# Fitting a helical minibinder to a DUF4102 domain

A surface that mixes aromatic rings, prolines and charges of both signs poses a chemical problem: a binder must cover the greasy parts without burying a charge that has no partner. Our target, a bacterial DUF4102 domain-containing protein, presented such a surface.

Target sequence: MRKVINGKTYRTHTAQLIVTLPSPFPKTDNKWHETRLYRNQRGAYFLAGEGGASSRWAKITPSGAIAGEGIEPISKDEALAYAKYAGLSLNRFARAGFEPVEGH

Starting minibinder, with two helices: MSEEEEDLEEIFRALVSIHISRIRRIINNIKDEEIRFEEIIKELRKLEDVIEYFKKQLKKLLQ

In silico complex, binder last:
């Protein structure tokens, strides 16, 4: 997946995959999605994914919502919050470009 | 509250705060109403994810 957002290019193919965020909804639910956190060679963090018509990736049209896909650039602080949410070990935090977080 | 429960609460609070702040910014930058409401709906769906995930993680910690 590739998008240009605010004059910057985001490509899932060339980015480091940090973690896949599990959907809190079952695959049979229109809220289901698959979302991945990436870090590119510029050190920029972004989410990329796809999901059903009621998911965070849904495309809203004038006639209603449909299944969609997308890329969302996020700050380093947001990426850290998602990484903690996904339960990354301290070692994986360091490999993702974060400083170790005290907590064991 | 355990250290793990405190960490989970802090993560939940941080993620909720991020999405609420985005909604506030969308409201404060009034444009075409259709496009702006669409962006608010998207942020609310992200909040649903965060809330549901927090519920599941909290249940794990209490069991």
């Amino acid at each position: 997946m590739r998008k240009v957002i605010n004059g910057k290019t985001y490509r899932t193919h060339t980015a480091q995959l940090i973690v896949t965020l599990p959907s809190p909804f079952p695959k049979t639910d229109n809220k289901w999605h698959e979302t991945r956190l990436y870090r590119n060679q510029r050190g920029a963090y972004f989410l990329a994914g796809e999901g059903g018509a009621s998911s965070r990736w849904a495309k809203i049209t004038p006639s209603g919502a449909i299944a969609g896909e997308g890329i969302e650039p996020i700050s380093k602080d947001e990426a850290l919050a998602y990484a903690k949410y996904a339960g990354l070990s301290l070692n994986r935090f360091a490999r993702a470009g974060f400083e170790p977080v005290e907590g064991h | 509250m355990s250290e793990e429960e405190e960490d989970l609460e802090e993560i939940f609070r941080a993620l909720v705060s991020i999405h609420i702040s985005r909604i506030r910014r969308i409201i404060n930058n009034i444009k075409d109403e259709e496009i702006r409401f669409e962006e608010i709906i998207k942020e609310l769906r992200k909040l649903e994810d965060v809330i549901e995930y927090f519920k599941k993680q909290l249940k794990k910690l209490l069991q």

All structures were modelled, and computation rather than experiment decided whether a mutation strengthened, weakened or preserved binding. Each design was built on the running best and compared with it. Mutations always refer to the binder.

## Helix 2 and the target's loops

We began with E34D, shortening an acid on helix 2. Its contacts were unknown, because the starting binder had no reliable placement on the target. The design ranked about level and was set aside. Its placement remained uncertain too.

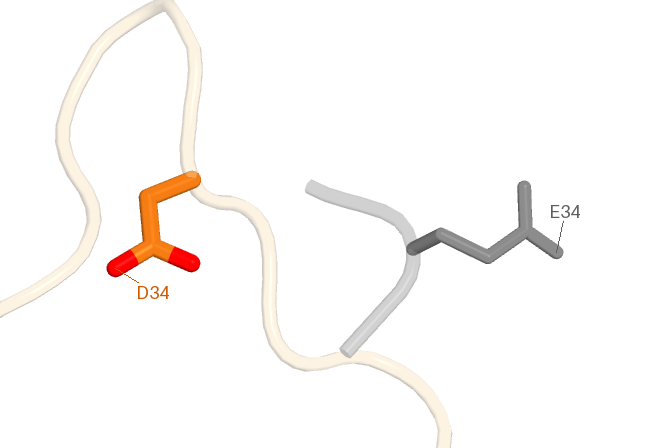
E34D in overlay, with no target residue nearby; close-ups show old side chains in gray, new ones in orange and target residues in blue. Dashes in these pictures mark polar contacts in a single prediction; a bond that most other predictions lack is treated as absent in the text.

The next design combined E9S, E38A, R45F and V50L, again with no dependable earlier contacts. It outperformed the start in silico and became the running best. A38 now rested on target I60, F45 on target S54, S55 and A58, and L50 on target Y85, while S9 made no consistent contact. A more hydrophobic helix face probably helped, though no single mutation could be credited.

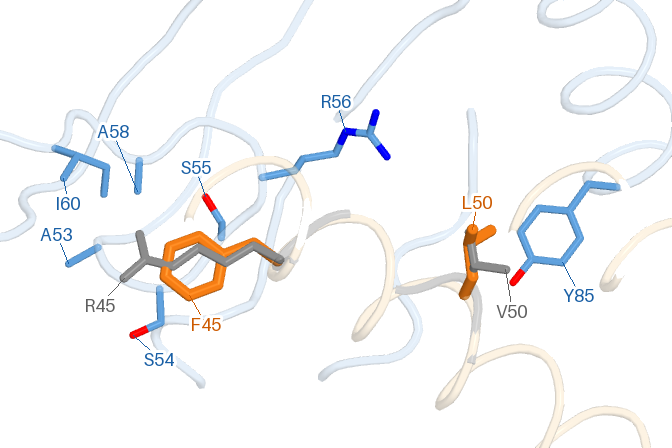
R45F and V50L with target residues A53 to R56, A58, I60 and Y85.

E52R reversed a charge that lay against target P24 and F25. This design ranked lower. Arginine kept F25 but left P24 and approached target K31, and neighbouring binder residues lost contacts with P24 and K31. Repulsion from that lysine may have unsettled the region.

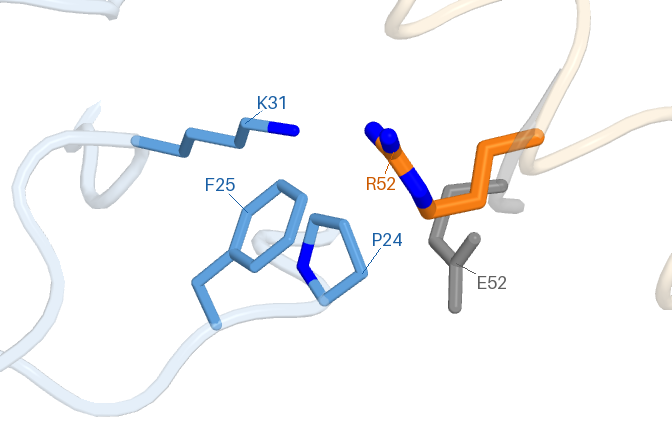
E52R with target P24, F25 and K31.

F37R replaced a ring that had no consistent partner on the target. It was predicted to be tolerated, and was not kept. The arginine only grazed target I60 and T61, suggesting a peripheral position.

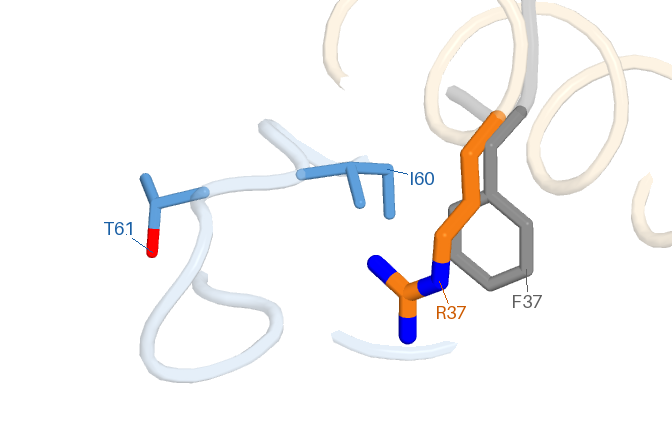
F37R with target I60 and T61.

## Helix 1 and the target's helical patch

I11T put a smaller, polar side chain where isoleucine had touched target K84, Y85 and L88. The ranking hardly moved. Threonine retained K84 and Y85 and exchanged L88 for A81.

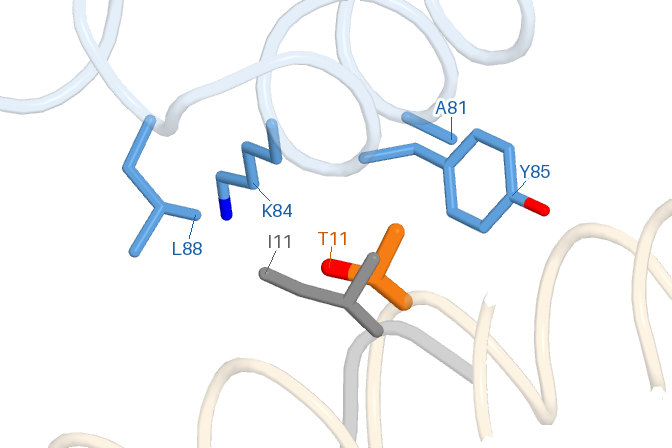
I11T with target A81, K84, Y85 and L88.

I11V trimmed the same isoleucine without adding polarity. This too was predicted to be tolerated, and I11 stayed. Valine touched only target K84 and Y85, so reaching L88 from here appeared dispensable.

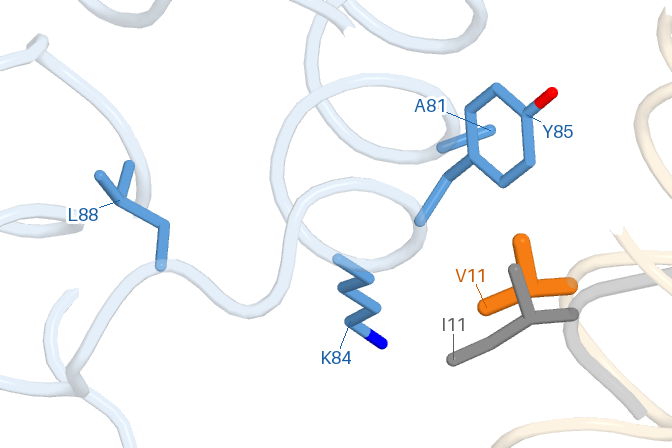
I11V with target A81, K84, Y85 and L88.

R22K changed a residue that formed salt bridges with target E72 and E78. The design ranked higher and was carried forward. Lysine bridged the same glutamates, so the contacts did not explain the gain. Its compact ammonium group may have fitted better than arginine's broad guanidinium.

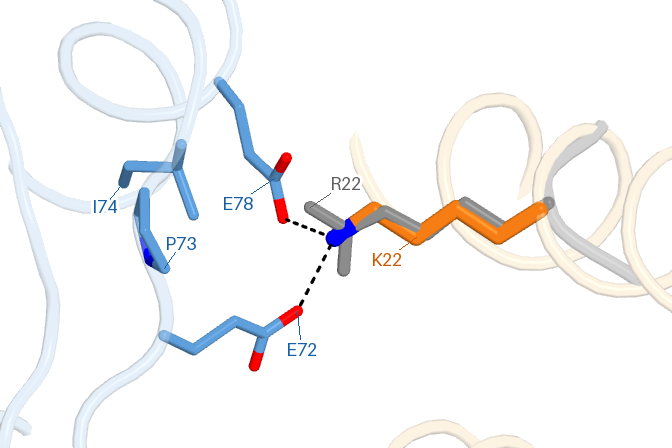
R22K with target E72, P73, I74 and E78.

## Around target P24 and E72

K56R altered a lysine that lay on target P24 and hydrogen-bonded to its backbone. It made no appreciable difference in silico and was not adopted. Arginine reproduced both interactions, although binder Y53 lost touch with P24.

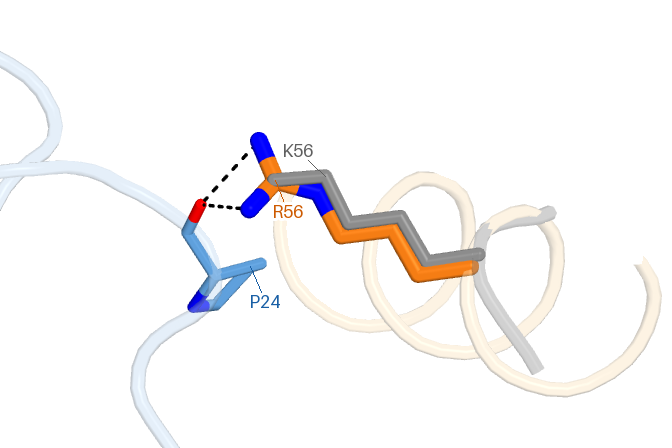
K56R with target P24.

E43R reversed an acid that sat close to the like charge of target E72. The design underperformed in silico. Arginine did form a salt bridge with E72, but binder L15 lost target Y85, binder H19 lost its hydrogen bond to target Y82, and binder F37 left target I60. The new ion pair apparently cost more elsewhere than it gained.

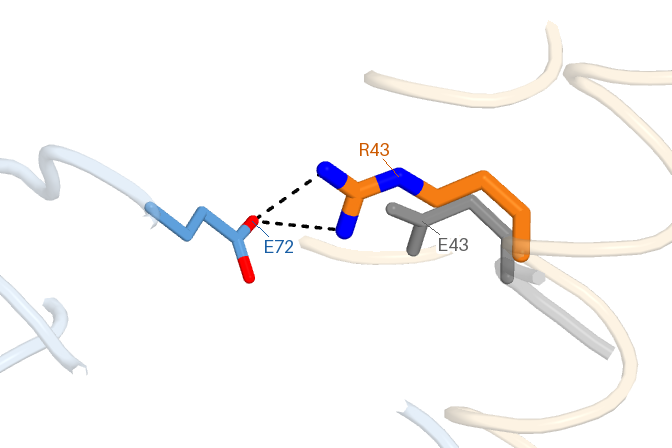
E43R with target E72.

E52V revisited the glutamate on target P24 and F25. It was predicted to be advantageous and joined the running best. Valine kept both contacts, and binder H19 gained packing against target Y82, though binder F37, F45 and D49 each shed some contact. A small hydrocarbon plausibly suited proline and phenylalanine better than either charged residue had.

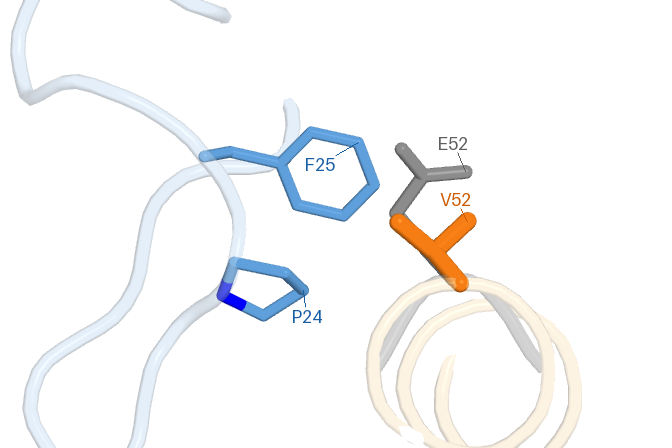
E52V with target P24 and F25.

## Across both binder helices

D7E lengthened an acid on helix 1 that had no regular contact with the target. The design ranked about the same and was not kept. Glutamate found no partner either.

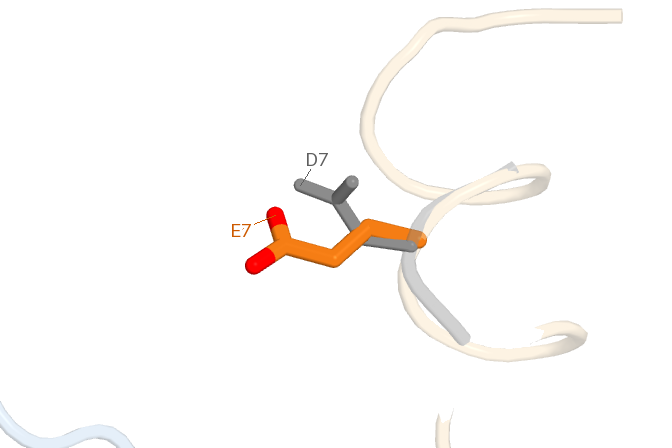
D7E, with no target residue close enough to draw.

E4K, L15A, E34I and L61F came together. E4 had no consistent partner, L15 nestled against target A81, Y82 and Y85, E34 touched target P62, and L61 brushed target R92. The design ranked far lower and could no longer be placed reliably. Removing leucine's bulk from the tyrosines was a plausible cause, but was never tested alone.

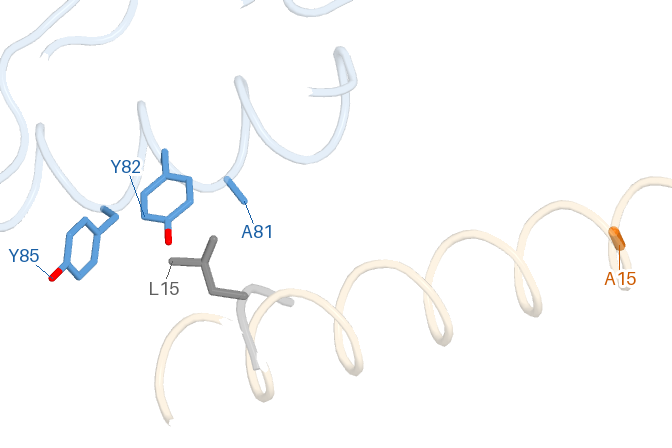
L15A in overlay with target A81, Y82 and Y85.

Another design combined K22R, E34Q, F45L and E48Q. On the target, K22 had bridged E72 and E78, E34 had touched P62, F45 had covered S54 and S55, and E48 had paired with K31. The set was predicted to be severely damaging. R22 and L45 kept their partners, Q34 only skimmed P62, and Q48 traded its salt bridge for a hydrogen bond to the target's S54 backbone. Binder H19 also lost its packing on target Y82. Any of these changes might have contributed.

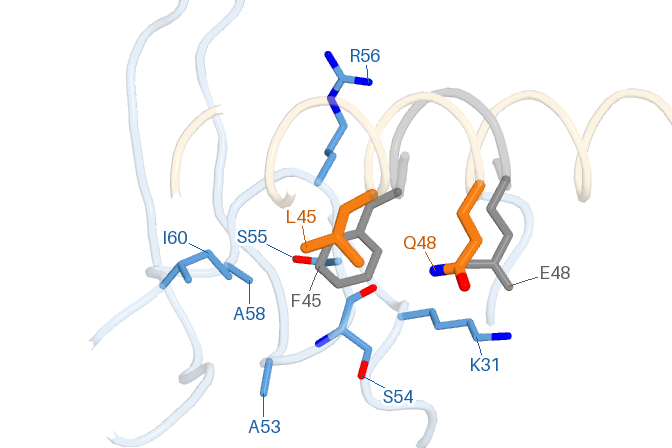
F45L and E48Q with target K31, A53 to R56, A58 and I60.

K22R was then made alone, replacing the lysine between target E72 and E78. It underperformed by a wide margin in silico. Both salt bridges survived, but binder H19 again lost its packing on target Y82, despite added contacts along helix 2. Arginine's larger head may have disturbed that neighbouring fit. This mutation could therefore account for much of the preceding loss.

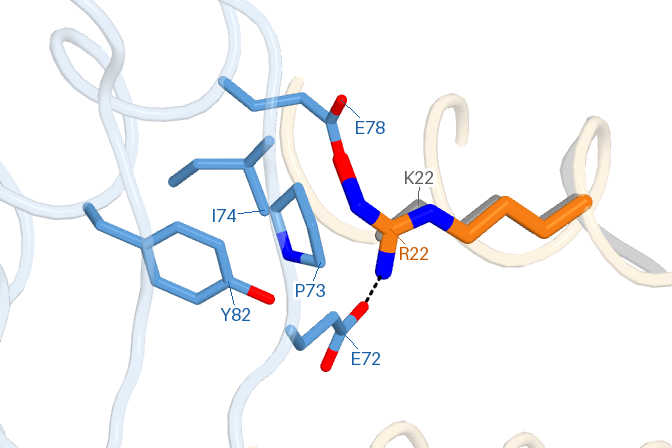
K22R with target E72, P73, I74, E78 and Y82.

## Around target Y85 and K31

I11D, L15R, E43R and Y53R were introduced together. I11 and L15 had lain on the target helix around Y85, and E43 near target E72. Y53 had touched target P22 and Y85 and hydrogen-bonded to the backbone of S89. This design ranked far lower, with no trustworthy placement. Charging the hydrophobic residues around Y85 probably hurt, although E43R had already been unfavorable alone.

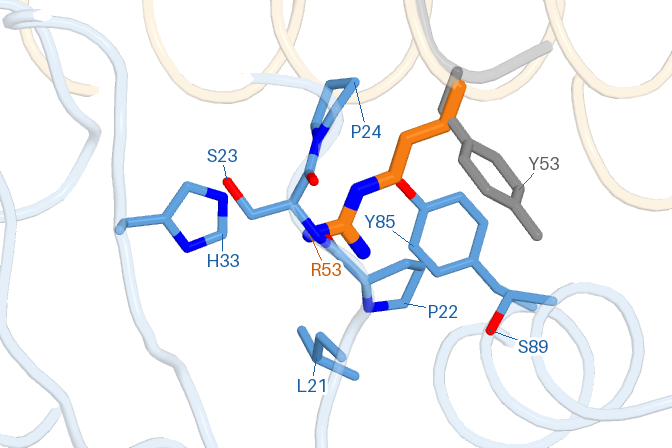
Y53R in overlay with target L21 to P24, H33, Y85 and S89.

Next came E4F, K46D, E48L and Q57R. E4 had no regular partner, K46 lay against target R56 and bridged E72, E48 paired with target K31, and Q57 grazed target R92. The combination was predicted to be highly damaging. D46 bridged target R56 and hydrogen-bonded to Y82, but L48 scarcely reached K31, and F4 and R57 made no lasting contact. Losing the original ion pairs, along with binder H19's packing on Y82, may have outweighed the new bonds.

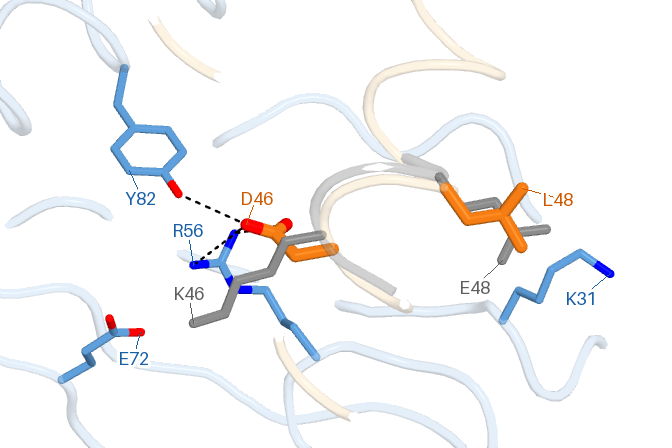
K46D and E48L with target K31, R56, E72 and Y82.

D49V replaced an aspartate that hydrogen-bonded to target H33. The ranking fell sharply. Valine leaned on target P24 but could not accept a hydrogen bond, which likely left the histidine without its partner.

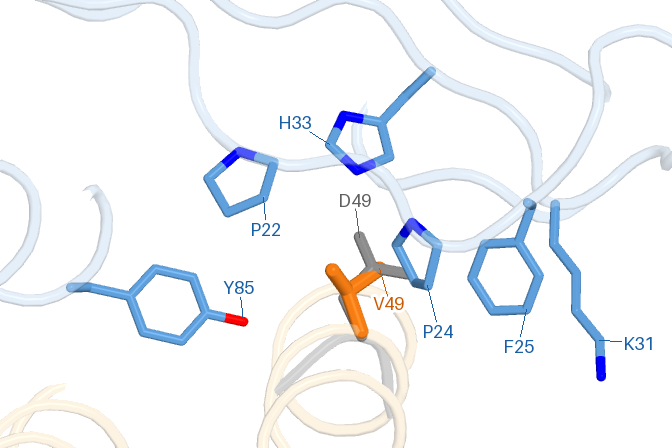
D49V with target P22, P24, F25, K31, H33 and Y85.

I11F, I18V, F45M and Q57L were combined. On the target, I11 had touched K84, Y85 and L88, I18 had met E78, F45 had covered S54 and S55, and Q57 had brushed R92. The design greatly underperformed in silico, and the binder shifted. V18 kept E78, M45 extended to A58 and I60, and F11 and L57 both touched Y85. However, binder L15 left both target tyrosines, and binder H19 lost its hydrogen bond to Y82. The bulky F11 may have forced the shift, but it was not isolated.

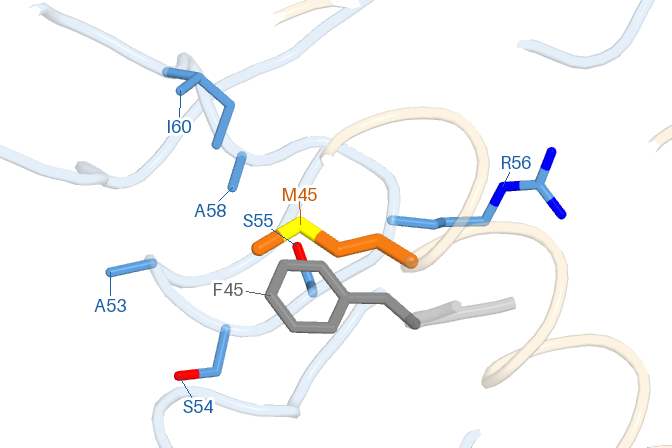
F45M with target A53 to R56, A58 and I60.

## What the target asks of a binder

The best design overall carried E9S, R22K, E38A, R45F, V50L and E52V. It ranked far higher than the start, with a confidently modelled interface.

Final sequence: MSEEEEDLSEIFRALVSIHISKIRRIINNIKDEEIRFAEIIKELFKLEDLIVYFKKQLKKLLQ

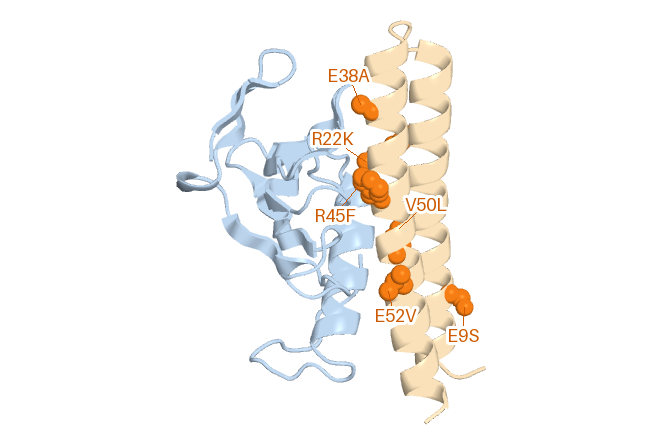
The final complex, with the target in pale blue, the binder in pale orange and side chains that differ from the start as orange spheres.

The predictions favored hydrophobic cover for target Y85, supplied by binder I11, L15, L50, Y53 and F54, with H19 against target Y82. Position 11 also accepted valine or threonine. Binder A38 and I41 covered target I60, and F45 lay on target S54 and S55, though their individual contributions were not established.

The clearest predicted preferences were lysine rather than arginine at binder position 22, facing target E72 and E78; valine rather than glutamate or arginine at 52, on target P24 and F25; and aspartate at 49, bonded to target H33. The modelled salt bridges from binder K46 to target E72 and from binder E48 to target K31 also looked worth preserving.

The predictions argued against arginine at binder position 43 and against valine at 49. More tentatively, they disfavored shrinking L15, placing charges around target Y85, and gaining a new contact at the expense of the fit against the target's tyrosines.